# A nanobody against an Edaphocola GyrI-like protein

The surface covered by this nanobody consisted of exposed strands and neighboring loops on a GyrI-like domain-containing protein from Edaphocola. It mixed acidic and basic side chains with hydrophobic ones. All structures and outcomes described here were computed, not measured, and real binding may differ.

Target sequence: MEPQVVMLEPIRIGGYSTQTSYLVNTLAQLWGRFMPQRKQIQLPADDNLYSVAVYPEDFFEGMQPGKLFERRAAVCMNEATVLLPDMEEWIIPGGLYAVFRHVGAHTDMRTIDYIFREWLPQNGFYALDARPHFEILGAKYKQGDPASEEDIYIPVRKK

Starting nanobody: QVQLAESGGGLVQAGGSLRLSCAASGRNNSFQRMGWFRQAPGKERDFVAGIKIMSGTTYYADSVKGRFTITRDNYKNTLYLQMDSLKPEDTAVYYCKGSQLEEINGRVTTVWGQGTLVTVSS

A model of the two together, with the target as the first chain:
């Protein structure tokens, strides 16, 4: 599996966030809160959902399942978009991203495992960058379905 | 912290004009984007007009194009909305919005004003 490496413009997004860890995973609660409220967001810029992971600077140093990181459930925004009062707004920074197509349920870790265990260490040209990681959940996304499709965006920089 | 204060609302007859002002004050009072929204009684808050500060690019809701003009005075750090050819449908509380980006962490801080009432009588 070879990713497409693309240069992206910054993406404005808005929604909810949670602090989570691999030991105490709060991602299901985040999405359970977000999905019913999503319907009330006025004029999102597209029909996609954005799942974002924001890692602290030292997150990948050492193996600690209890390390906290931030997850975000969001929609894309433009000038006319109106979020609910308790929602937050963020920018996904522009720059180079390696894009991997995932086919499988959200619990299927094979694509993520390949990216971090095989592709990143061995590709020769790109290193992981400190920007957020994200997934775009489009029309082919089907929660819990093995036929679900989504794109995984990994922030990279040239070595 | 940074604050936005609207002024210039009031009662006006249909066909009339008003100019709204939104003054930014306090520490860290620079924004990347600013805009106007409005909320009529019993309705959701709607976009009216926006401006990207650095480029000067402006955006308008279809319902106000050609009647409203958004501008910014950089010296006074003040956003304006010139409203001409007012209609009763423009009656609403008008809110100023400013967006600040923390580039390191990608968080956007949104600042809203308190709102100013515009009433357009027929």
């Amino acid at each position: 599996m070879e990713p497409q490496v693309v240069m992206l413009e910054p993406i404005r997004i808005g929604g909810y966030s949670t602090q989570t860890s691999y030991l105490v995973n709060t991602l299901a609660q985040l999405w359970g809160r977000f999905m019913p409220q999503r319907k009330q967001i006025q004029l999102p810029a597209d029909d996609n959902l954005y799942s974002v992971a924001v890692y602290p600077e030292d997150f990948f140093e050492g193996m600690q399942p209890g390390k906290l990181f931030e997850r975000r459930a969001a929609v894309c925004m433009n000038e006319a978009t109106v979020l609910l009062p308790d929602m937050e707004e963020w920018i996904i920074p522009g720059g180079l991203y390696a894009v991997f197509r995932h086919v499988g349920a959200h619990t299927d870790m094979r694509t993520i495992d390949y990216i971090f265990r095989e592709w990143l260490p061995q590709n020769g040209f790109y290193a992981l960058d400190a920007r957020p990681h994200f997934e775009i959940l489009g029309a082919k996304y089907k929660q819990g379905d093995p036929a679900s499709e989504e794109d995984i965006y990994i922030p990279v920089r040239k070595k | 912290q940074v604050q936005l204060a609207e002024s210039g609302g009031g009662l006006v007859q249909a066909g009339g004009s008003l100019r709204l002002s939104c003054a930014a004050s306090g520490r860290n009072n620079s924004f990347q984007r600013m805009g106007w929204f409005r909320q009529a009684p019993g309705k959701e808050r709607d976009f009216v007009a926006g401006i990207k500060i650095m480029s000067g690019t402006t955006y308008y809701a279809d319902s106000v194009k050609g009647r409203f003009t958004i501008t910014r005075d950089n010296y006074k750090n003040t956003l304006y909305l010139q409203m001409d050819s007012l209609k009763p449908e423009d009656t609403a509380v008008y809110y100023c919005k400013g967006s600040q980006l923390e580039e390191i962490n990608g968080r956007v801080t949104t600042v809203w004003g308190q709102g100013t009432l515009v009433t357009v009588s027929s």

Residues are numbered sequentially along each chain, not by an antibody scheme.

In the starting model, the binder's CDR3 loop lay along the target strand running from Glu89 to Ile91. Binder Gly106 and Val108 made backbone hydrogen bonds to target Ile91 and Glu89, respectively, while binder Arg107 formed salt bridges with Glu70 and Glu88. A second patch centered on target Glu79, which paired with Arg33 of CDR1 and touched binder Phe47 and Tyr59. Framework residues also reached the target's Gln42, Ala80 and Val82. Each mutant was built from the best design so far and compared with it.

## CDR3 along the target strand

The substitution T110V strengthened predicted binding. Binder Thr110 had only grazed target Glu89, whereas valine packed against it. Valine has nearly the shape of threonine, with a methyl in place of the hydroxyl, and may have sat better against the hydrocarbon part of the glutamate. Elsewhere, binder Lys97 gained a salt bridge with Glu89, and binder Asp46 a hydrogen bond to Gln42. Val110 was carried forward.

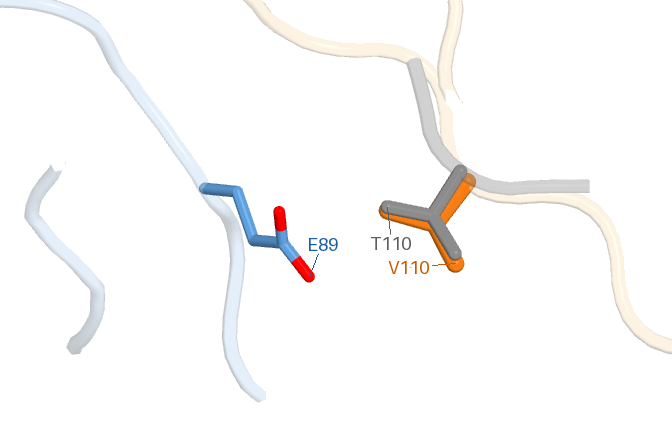
T110V beside target Glu89, with the old side chain in gray, the new one in orange and the target in blue. In every panel, a dashed line is a polar contact in that particular model; the text goes by what most predictions agree on, which may be fewer bonds.

Combining L101V, G106R and V110D made predicted binding far weaker. Binder Leu101 had rested on target Ile91, Gly106 had bonded to the backbone of that residue, and Val110 had packed on Glu89. The mutant could not be placed reliably on the target, so its contacts were unknown. An aspartate beside Glu89 could have been repelled, but any of the three changes might have contributed.

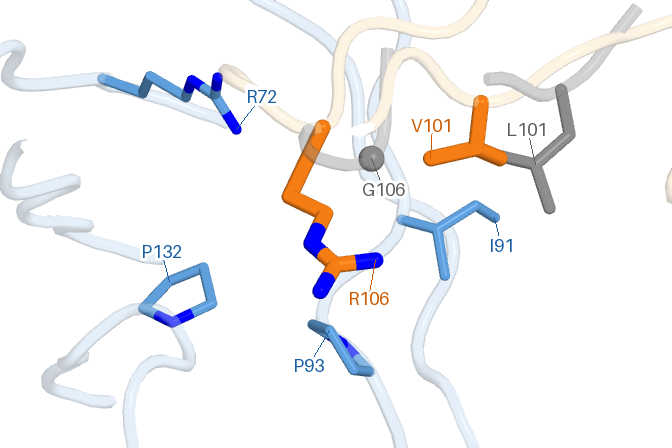
G106R and L101V near target Arg72, Ile91, Pro93 and Pro132.

With G106P, R107L and V110A, predicted binding was also much weaker, and no trustworthy complex emerged. Proline lacks the amide hydrogen that a backbone can donate, and its ring restricts the chain, so it may have disturbed the pairing of binder position 106 with target Ile91. Leucine could not reproduce the salt bridges of Arg107, and alanine offered Glu89 less surface than valine. These possible costs could not be separated.

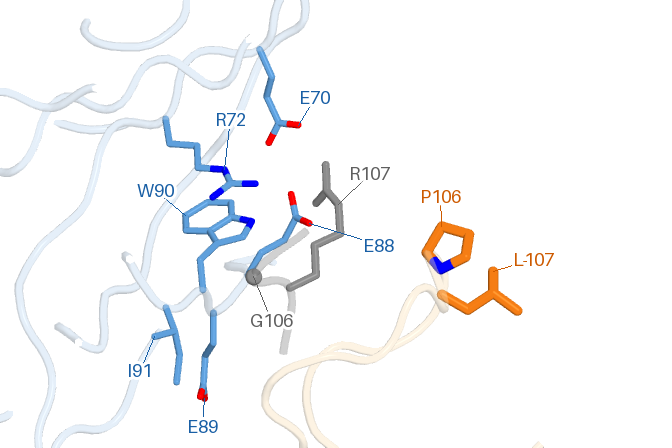
R107L and G106P laid onto the earlier design's pose, near target Glu70, Arg72 and Glu88 through Ile91.

The pair N105Q and R107S weakened predicted binding sharply, leaving the binder's position uncertain. Binder Asn105 had scarcely reached target Arg72, but Arg107 had lain across Trp90 in addition to making its salt bridges. Serine is too short to cover an indole ring in the same way. That offered a plausible explanation, although the longer side chain at 105 was not ruled out.

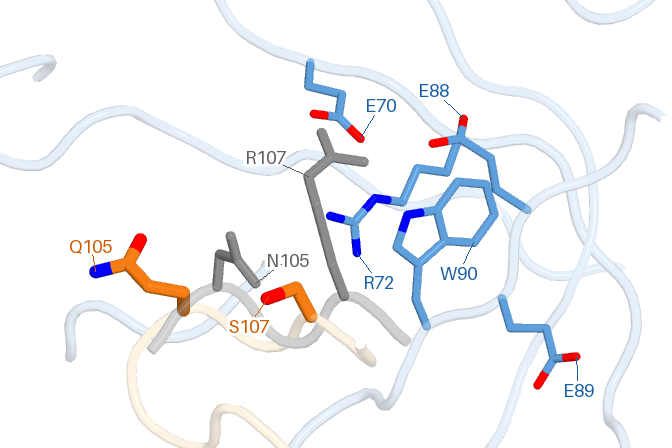
R107S and N105Q near target Glu70, Arg72, Glu88, Glu89 and Trp90.

## The charged patch around Arg12

Predicted binding fell steeply when R33Q and K97T were made together, and the model found no dependable arrangement. Binder Arg33 and Lys97 had both been close to target Arg12, an apparently unfavorable meeting of positive charges. Yet each also had an acidic partner, Glu79 for Arg33 and Glu89 for Lys97. Neutral replacements probably gave up more in attraction than they saved in repulsion.

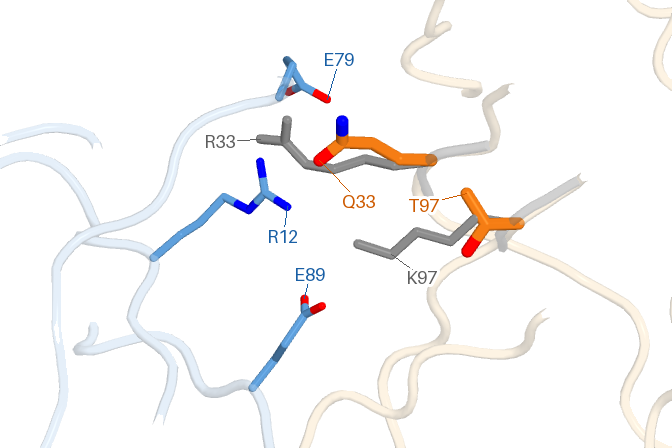
R33Q and K97T laid onto the earlier design's pose, with target Arg12, Glu79 and Glu89.

A mutant carrying R33H and V110H likewise had far weaker predicted binding and no well-defined position on the target. Histidine is shorter than arginine and mostly uncharged at neutral pH, making it a poor substitute in the salt bridge to target Glu79. At binder position 110, its polar ring might have fitted less well against Glu89 than the compact valine. Neither substitution was tested alone, and the best design so far still differed from the start only by T110V.

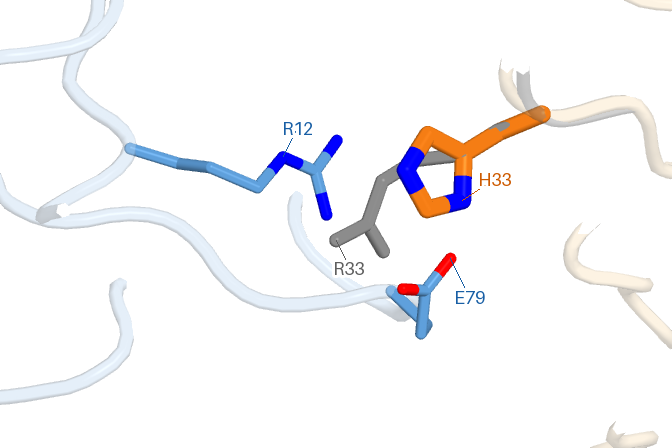
R33H laid onto the earlier design's pose, beside target Arg12 and Glu79.

## The CDR3 residues near Arg72 and Trp90

Together, Q100K, G106N and R107K gave stronger predicted binding. Binder position 100 made no consistent contact before or after. Asn106 kept the backbone hydrogen bond to target Ile91 and added packing on Pro93, which glycine had no side chain to supply. Lys107 still lay on Trp90, but it lacked the salt bridges of arginine and its close approach to the positive Arg72. Binder Asn105 also gained a backbone hydrogen bond to Arg72.

The salt bridges to Glu70 and Glu88 were therefore dispensable in this setting. Extra packing and reduced repulsion may have compensated for them, though no single substitution could be credited. All three were carried forward.

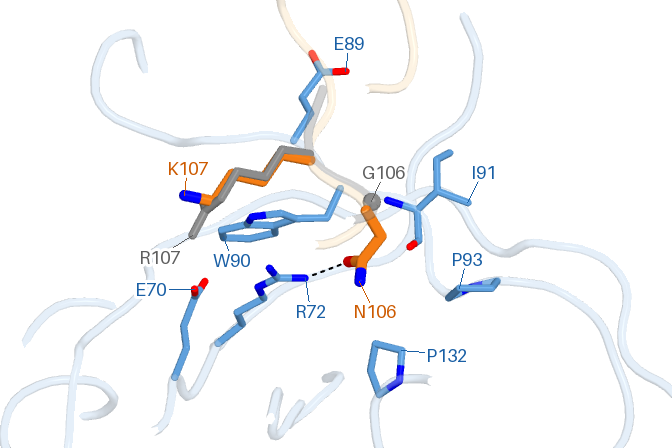
R107K and G106N among target Glu70, Arg72, Glu89 through Ile91, Pro93 and Pro132.

On its own, N105W weakened predicted binding. The binder's new tryptophan preserved the backbone hydrogen bond to target Arg72 and added packing against Val54. The contacts thus did not explain the loss, although such a large ring may have been awkward to accommodate in the loop. Asn105 was retained.

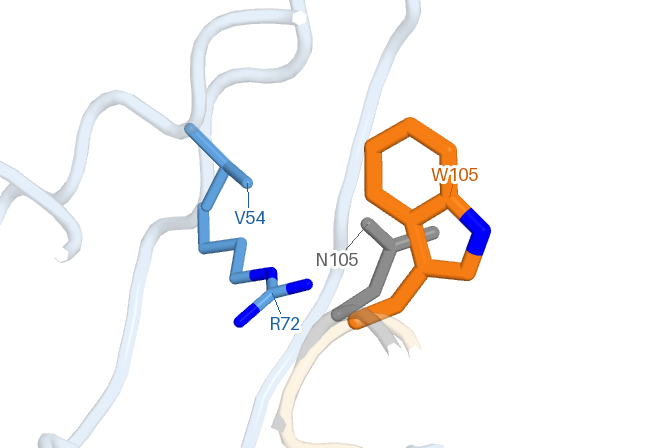
N105W beside target Val54 and Arg72.

## CDR2 beside Glu79

The single substitution K52Y left predicted binding far weaker. Binder Lys52 had hardly touched target Glu79, while tyrosine both packed against it and formed a hydrogen bond. The new contacts looked favorable and gave no direct reason for the result. One possibility was that lysine had helped through longer-range attraction to the glutamate, which a neutral ring could not provide.

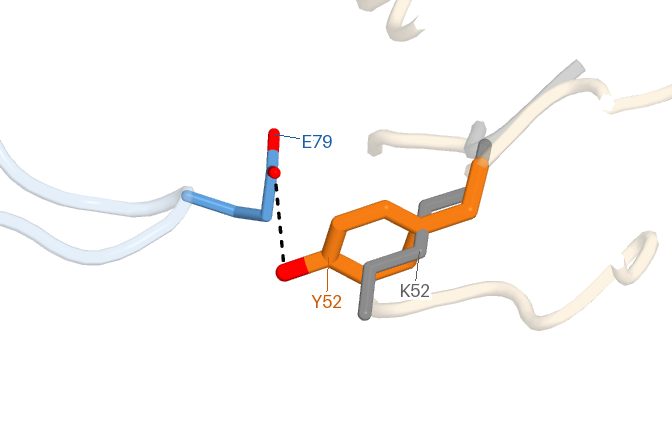
K52Y beside target Glu79.

## The strand from Glu89 to Ile91

Weaker predicted binding followed K107L. The binder's leucine still packed on target Trp90 and also touched Glu88, so the mutant had not simply lost its contact with the ring. Lysine combines a hydrocarbon stem with a charged tip, and may have suited an aromatic residue with acidic neighbors better than a wholly nonpolar side chain did.

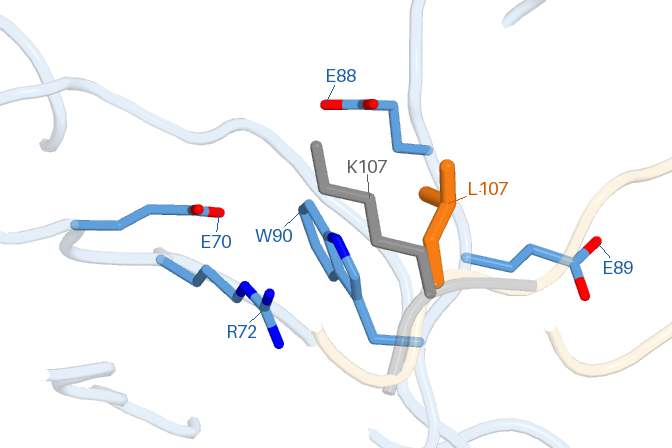
K107L near target Glu70, Arg72, Glu88, Glu89 and Trp90.

V108P caused a large drop in predicted binding, with no credible placement of the binder. Val108 had made a backbone hydrogen bond to target Glu89 and packed against Glu89, Trp90 and Ile91. Valine favors an extended strand, whereas proline constrains the backbone and cannot donate a hydrogen bond. Because this change was made alone, it pointed directly to the importance of position 108, probably for pairing with the target strand.

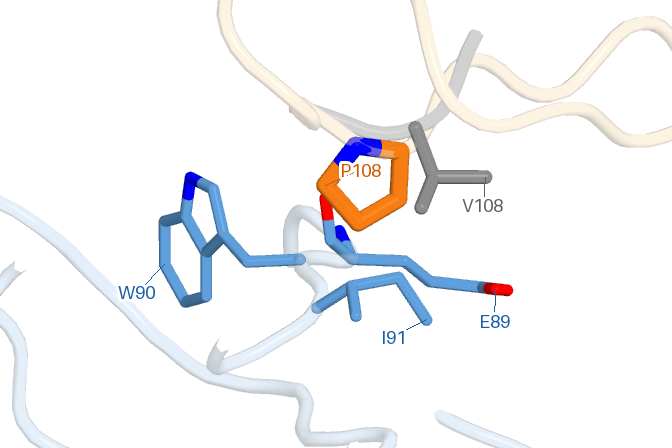
V108P laid onto the earlier design's pose, against target Glu89, Trp90 and Ile91.

Predicted binding became stronger with I53V and L101E. Binder position 53, in CDR2, had no lasting target contact with either side chain. At 101, glutamate packed on target Ile91 as leucine had, presumably through its methylene groups. That contact evidently did not require a fully hydrophobic residue, but the contacts did not reveal why the pair helped. Both substitutions joined the best design so far.

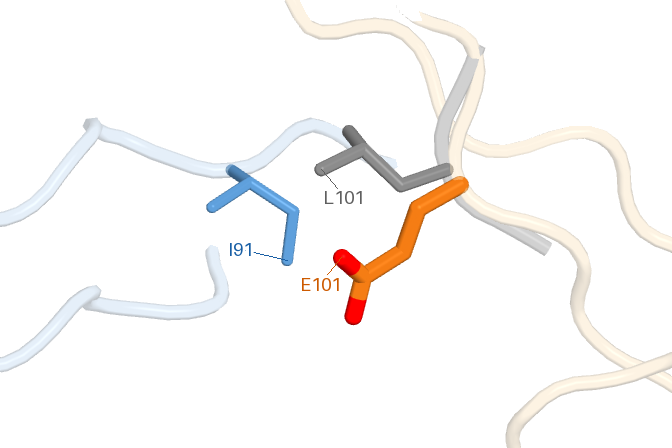
L101E beside target Ile91.

## The rim and the neighboring CDR loops

Q32D, M54A and T109N together left predicted binding about the same. None of these binder positions, in CDR1, CDR2 and CDR3 respectively, engaged the target steadily before or after, which probably explained their tolerance. Binder Asn106 lost a contact with target Pro132 that it made in the best design so far, without evident cost. The mutant was not carried forward.

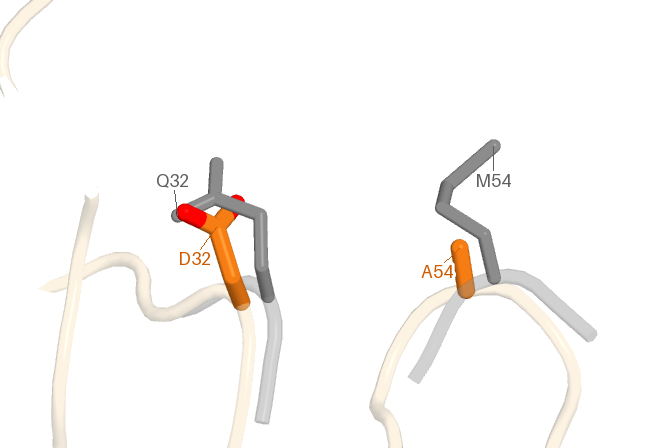
Q32D and M54A, with no target residue near enough to be drawn.

The combination of K97R, N105W and N106M had much weaker predicted binding. Binder Arg97 kept the salt bridge to target Glu89 and remained close to Arg12. Trp105, however, no longer held a steady contact, and the backbone hydrogen bond to Arg72 was gone. Met106 touched Pro132 but lost both the packing on Pro93 and the backbone bond to Ile91. The bulkier residues may have displaced this part of CDR3. N105W had already been unfavorable alone, while the shares of the other changes remained unknown.

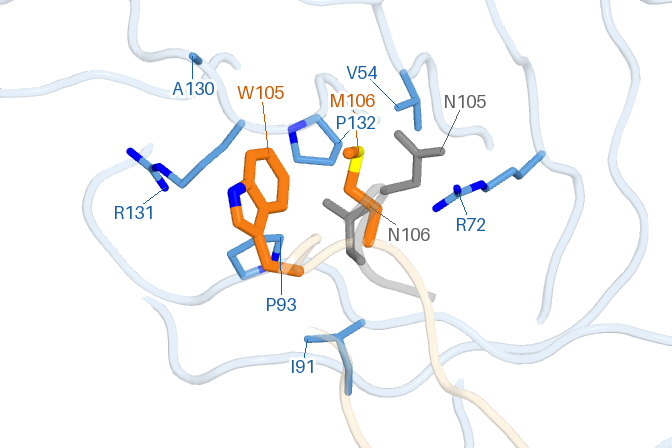
N106M and N105W near target Val54, Arg72, Ile91, Pro93 and Pro132.

Introducing E101D and N106D weakened predicted binding. Binder Asp101 still packed on target Ile91. Asp106 kept its backbone bond to Ile91 and gained a salt bridge with Arg72, but no longer packed on Pro93 or Pro132. Elsewhere, the binder lost the salt bridge from Arg33 to Glu79 and the hydrogen bonds from Asp46 to Gln42 and from Asn105 to Arg72. The new charge pair apparently did not make up for these scattered losses.

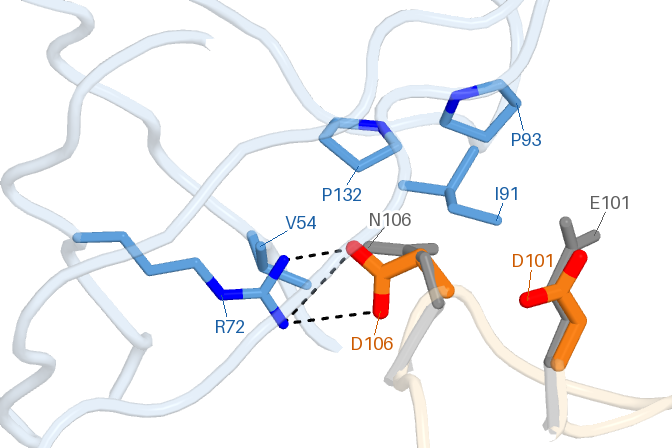
N106D and E101D near target Val54, Arg72, Ile91, Pro93 and Pro132.

Tested alone, T109N made no appreciable difference to predicted binding and was not kept. Neither threonine nor asparagine at this binder position made a stable target contact, despite lying between Val108 and Val110. Side chains alternate in direction along an extended chain, so this one may have pointed away. Binder Asn106 again lost its contact with target Pro132, suggesting that this contact mattered little.

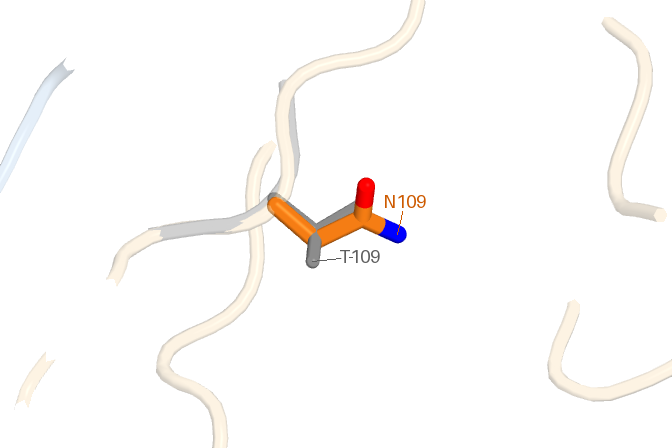
T109N, with no target residue within drawing range.

With R33S, K97R and N105G, predicted binding was far weaker. Binder Ser33 made a hydrogen bond to target Glu79, but lost the salt bridge and the packing on Glu79 and Arg12. Arg97 still paired with Glu89, and Gly105 kept the backbone bond to Arg72. The visible losses centered on position 33, consistent with the other mutants that replaced its arginine, although effects of Arg97 or a more flexible loop could not be excluded.

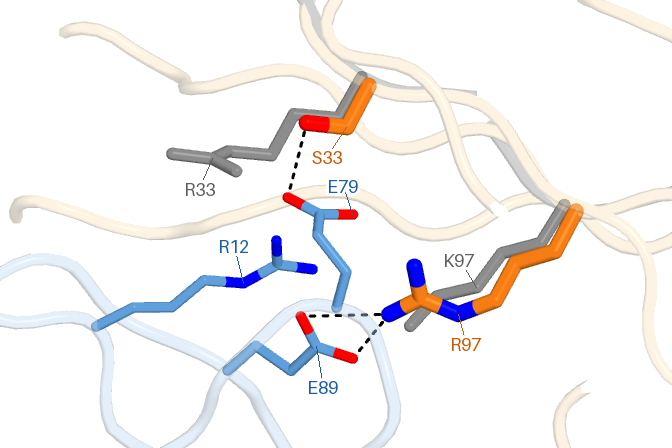
R33S and K97R with target Arg12, Glu79 and Glu89.

N29T and S30N left predicted binding essentially unchanged. These binder positions in CDR1 had no persistent target contact with either set of residues. Exchanging small polar side chains there seemed to offer little, and neither was adopted.

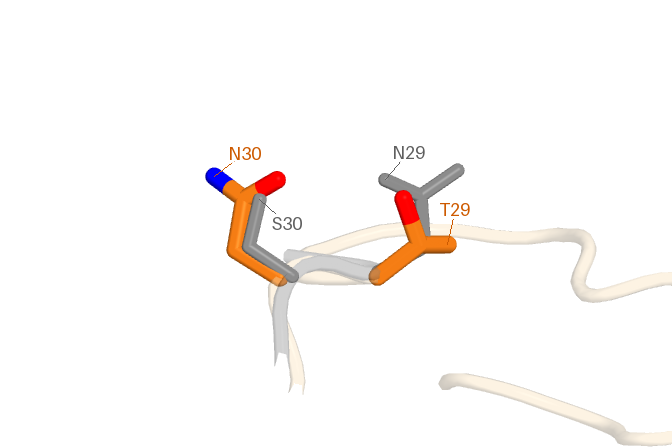
N29T and S30N, with no target residue close enough to be shown.

## The resulting complex

The best design overall carried I53V, Q100K, L101E, G106N, R107K and T110V. Its predicted binding was far stronger than that of the starting nanobody, and its interface was modeled with confidence.

Final nanobody: QVQLAESGGGLVQAGGSLRLSCAASGRNNSFQRMGWFRQAPGKERDFVAGIKVMSGTTYYADSVKGRFTITRDNYKNTLYLQMDSLKPEDTAVYYCKGSKEEEINNKVTVVWGQGTLVTVSS

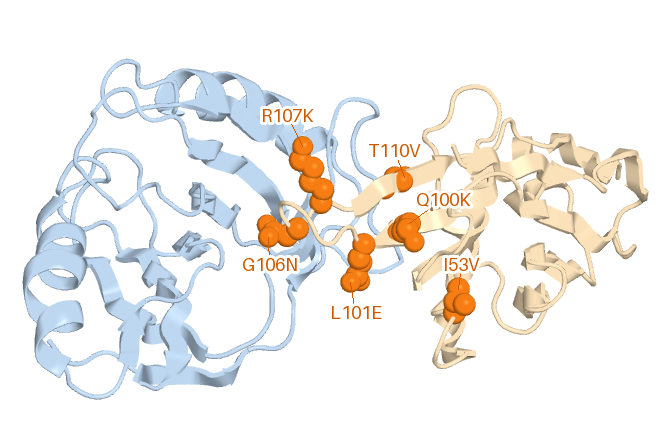
The whole final complex, with the target in pale blue, the binder in pale orange and the side chains that differ from the start as orange spheres.

## What this surface asked of a binder

The predictions favored a CDR3 that paired with the target strand, with backbone bonds from binder position 106 to Ile91 and from 108 to Glu89. Compact valines suited 108 and 110. At 107, lysine was preferred to leucine against Trp90. The best design also had a small, neutral asparagine at 106 beside Pro93, another at 105 beside Arg72, and glutamate at 101 against Ile91, although the choices at 101 and 106 were tested only in combinations.

The predictions also favored keeping positive binder residues near the target's glutamates: Arg33 and Lys52 by Glu79, and Lys97 by Glu89. Every mutant that replaced Arg33 or Lys97 fared much worse, always with other changes present, so their closeness to target Arg12 was not a sufficient reason to remove them. The contacts of binder Phe37, Glu44 through Phe47 and Tyr59 completed the interface but were never tested by substitution. Binder positions 29, 30, 32, 54 and 109 tolerated the changes tried.

The choices to avoid, according to the predictions, were proline in the paired stretch of CDR3, tryptophan at 105, tyrosine at 52 and leucine at 107. The last three each added a contact yet weakened predicted binding, so a new contact was not in itself evidence of a better design.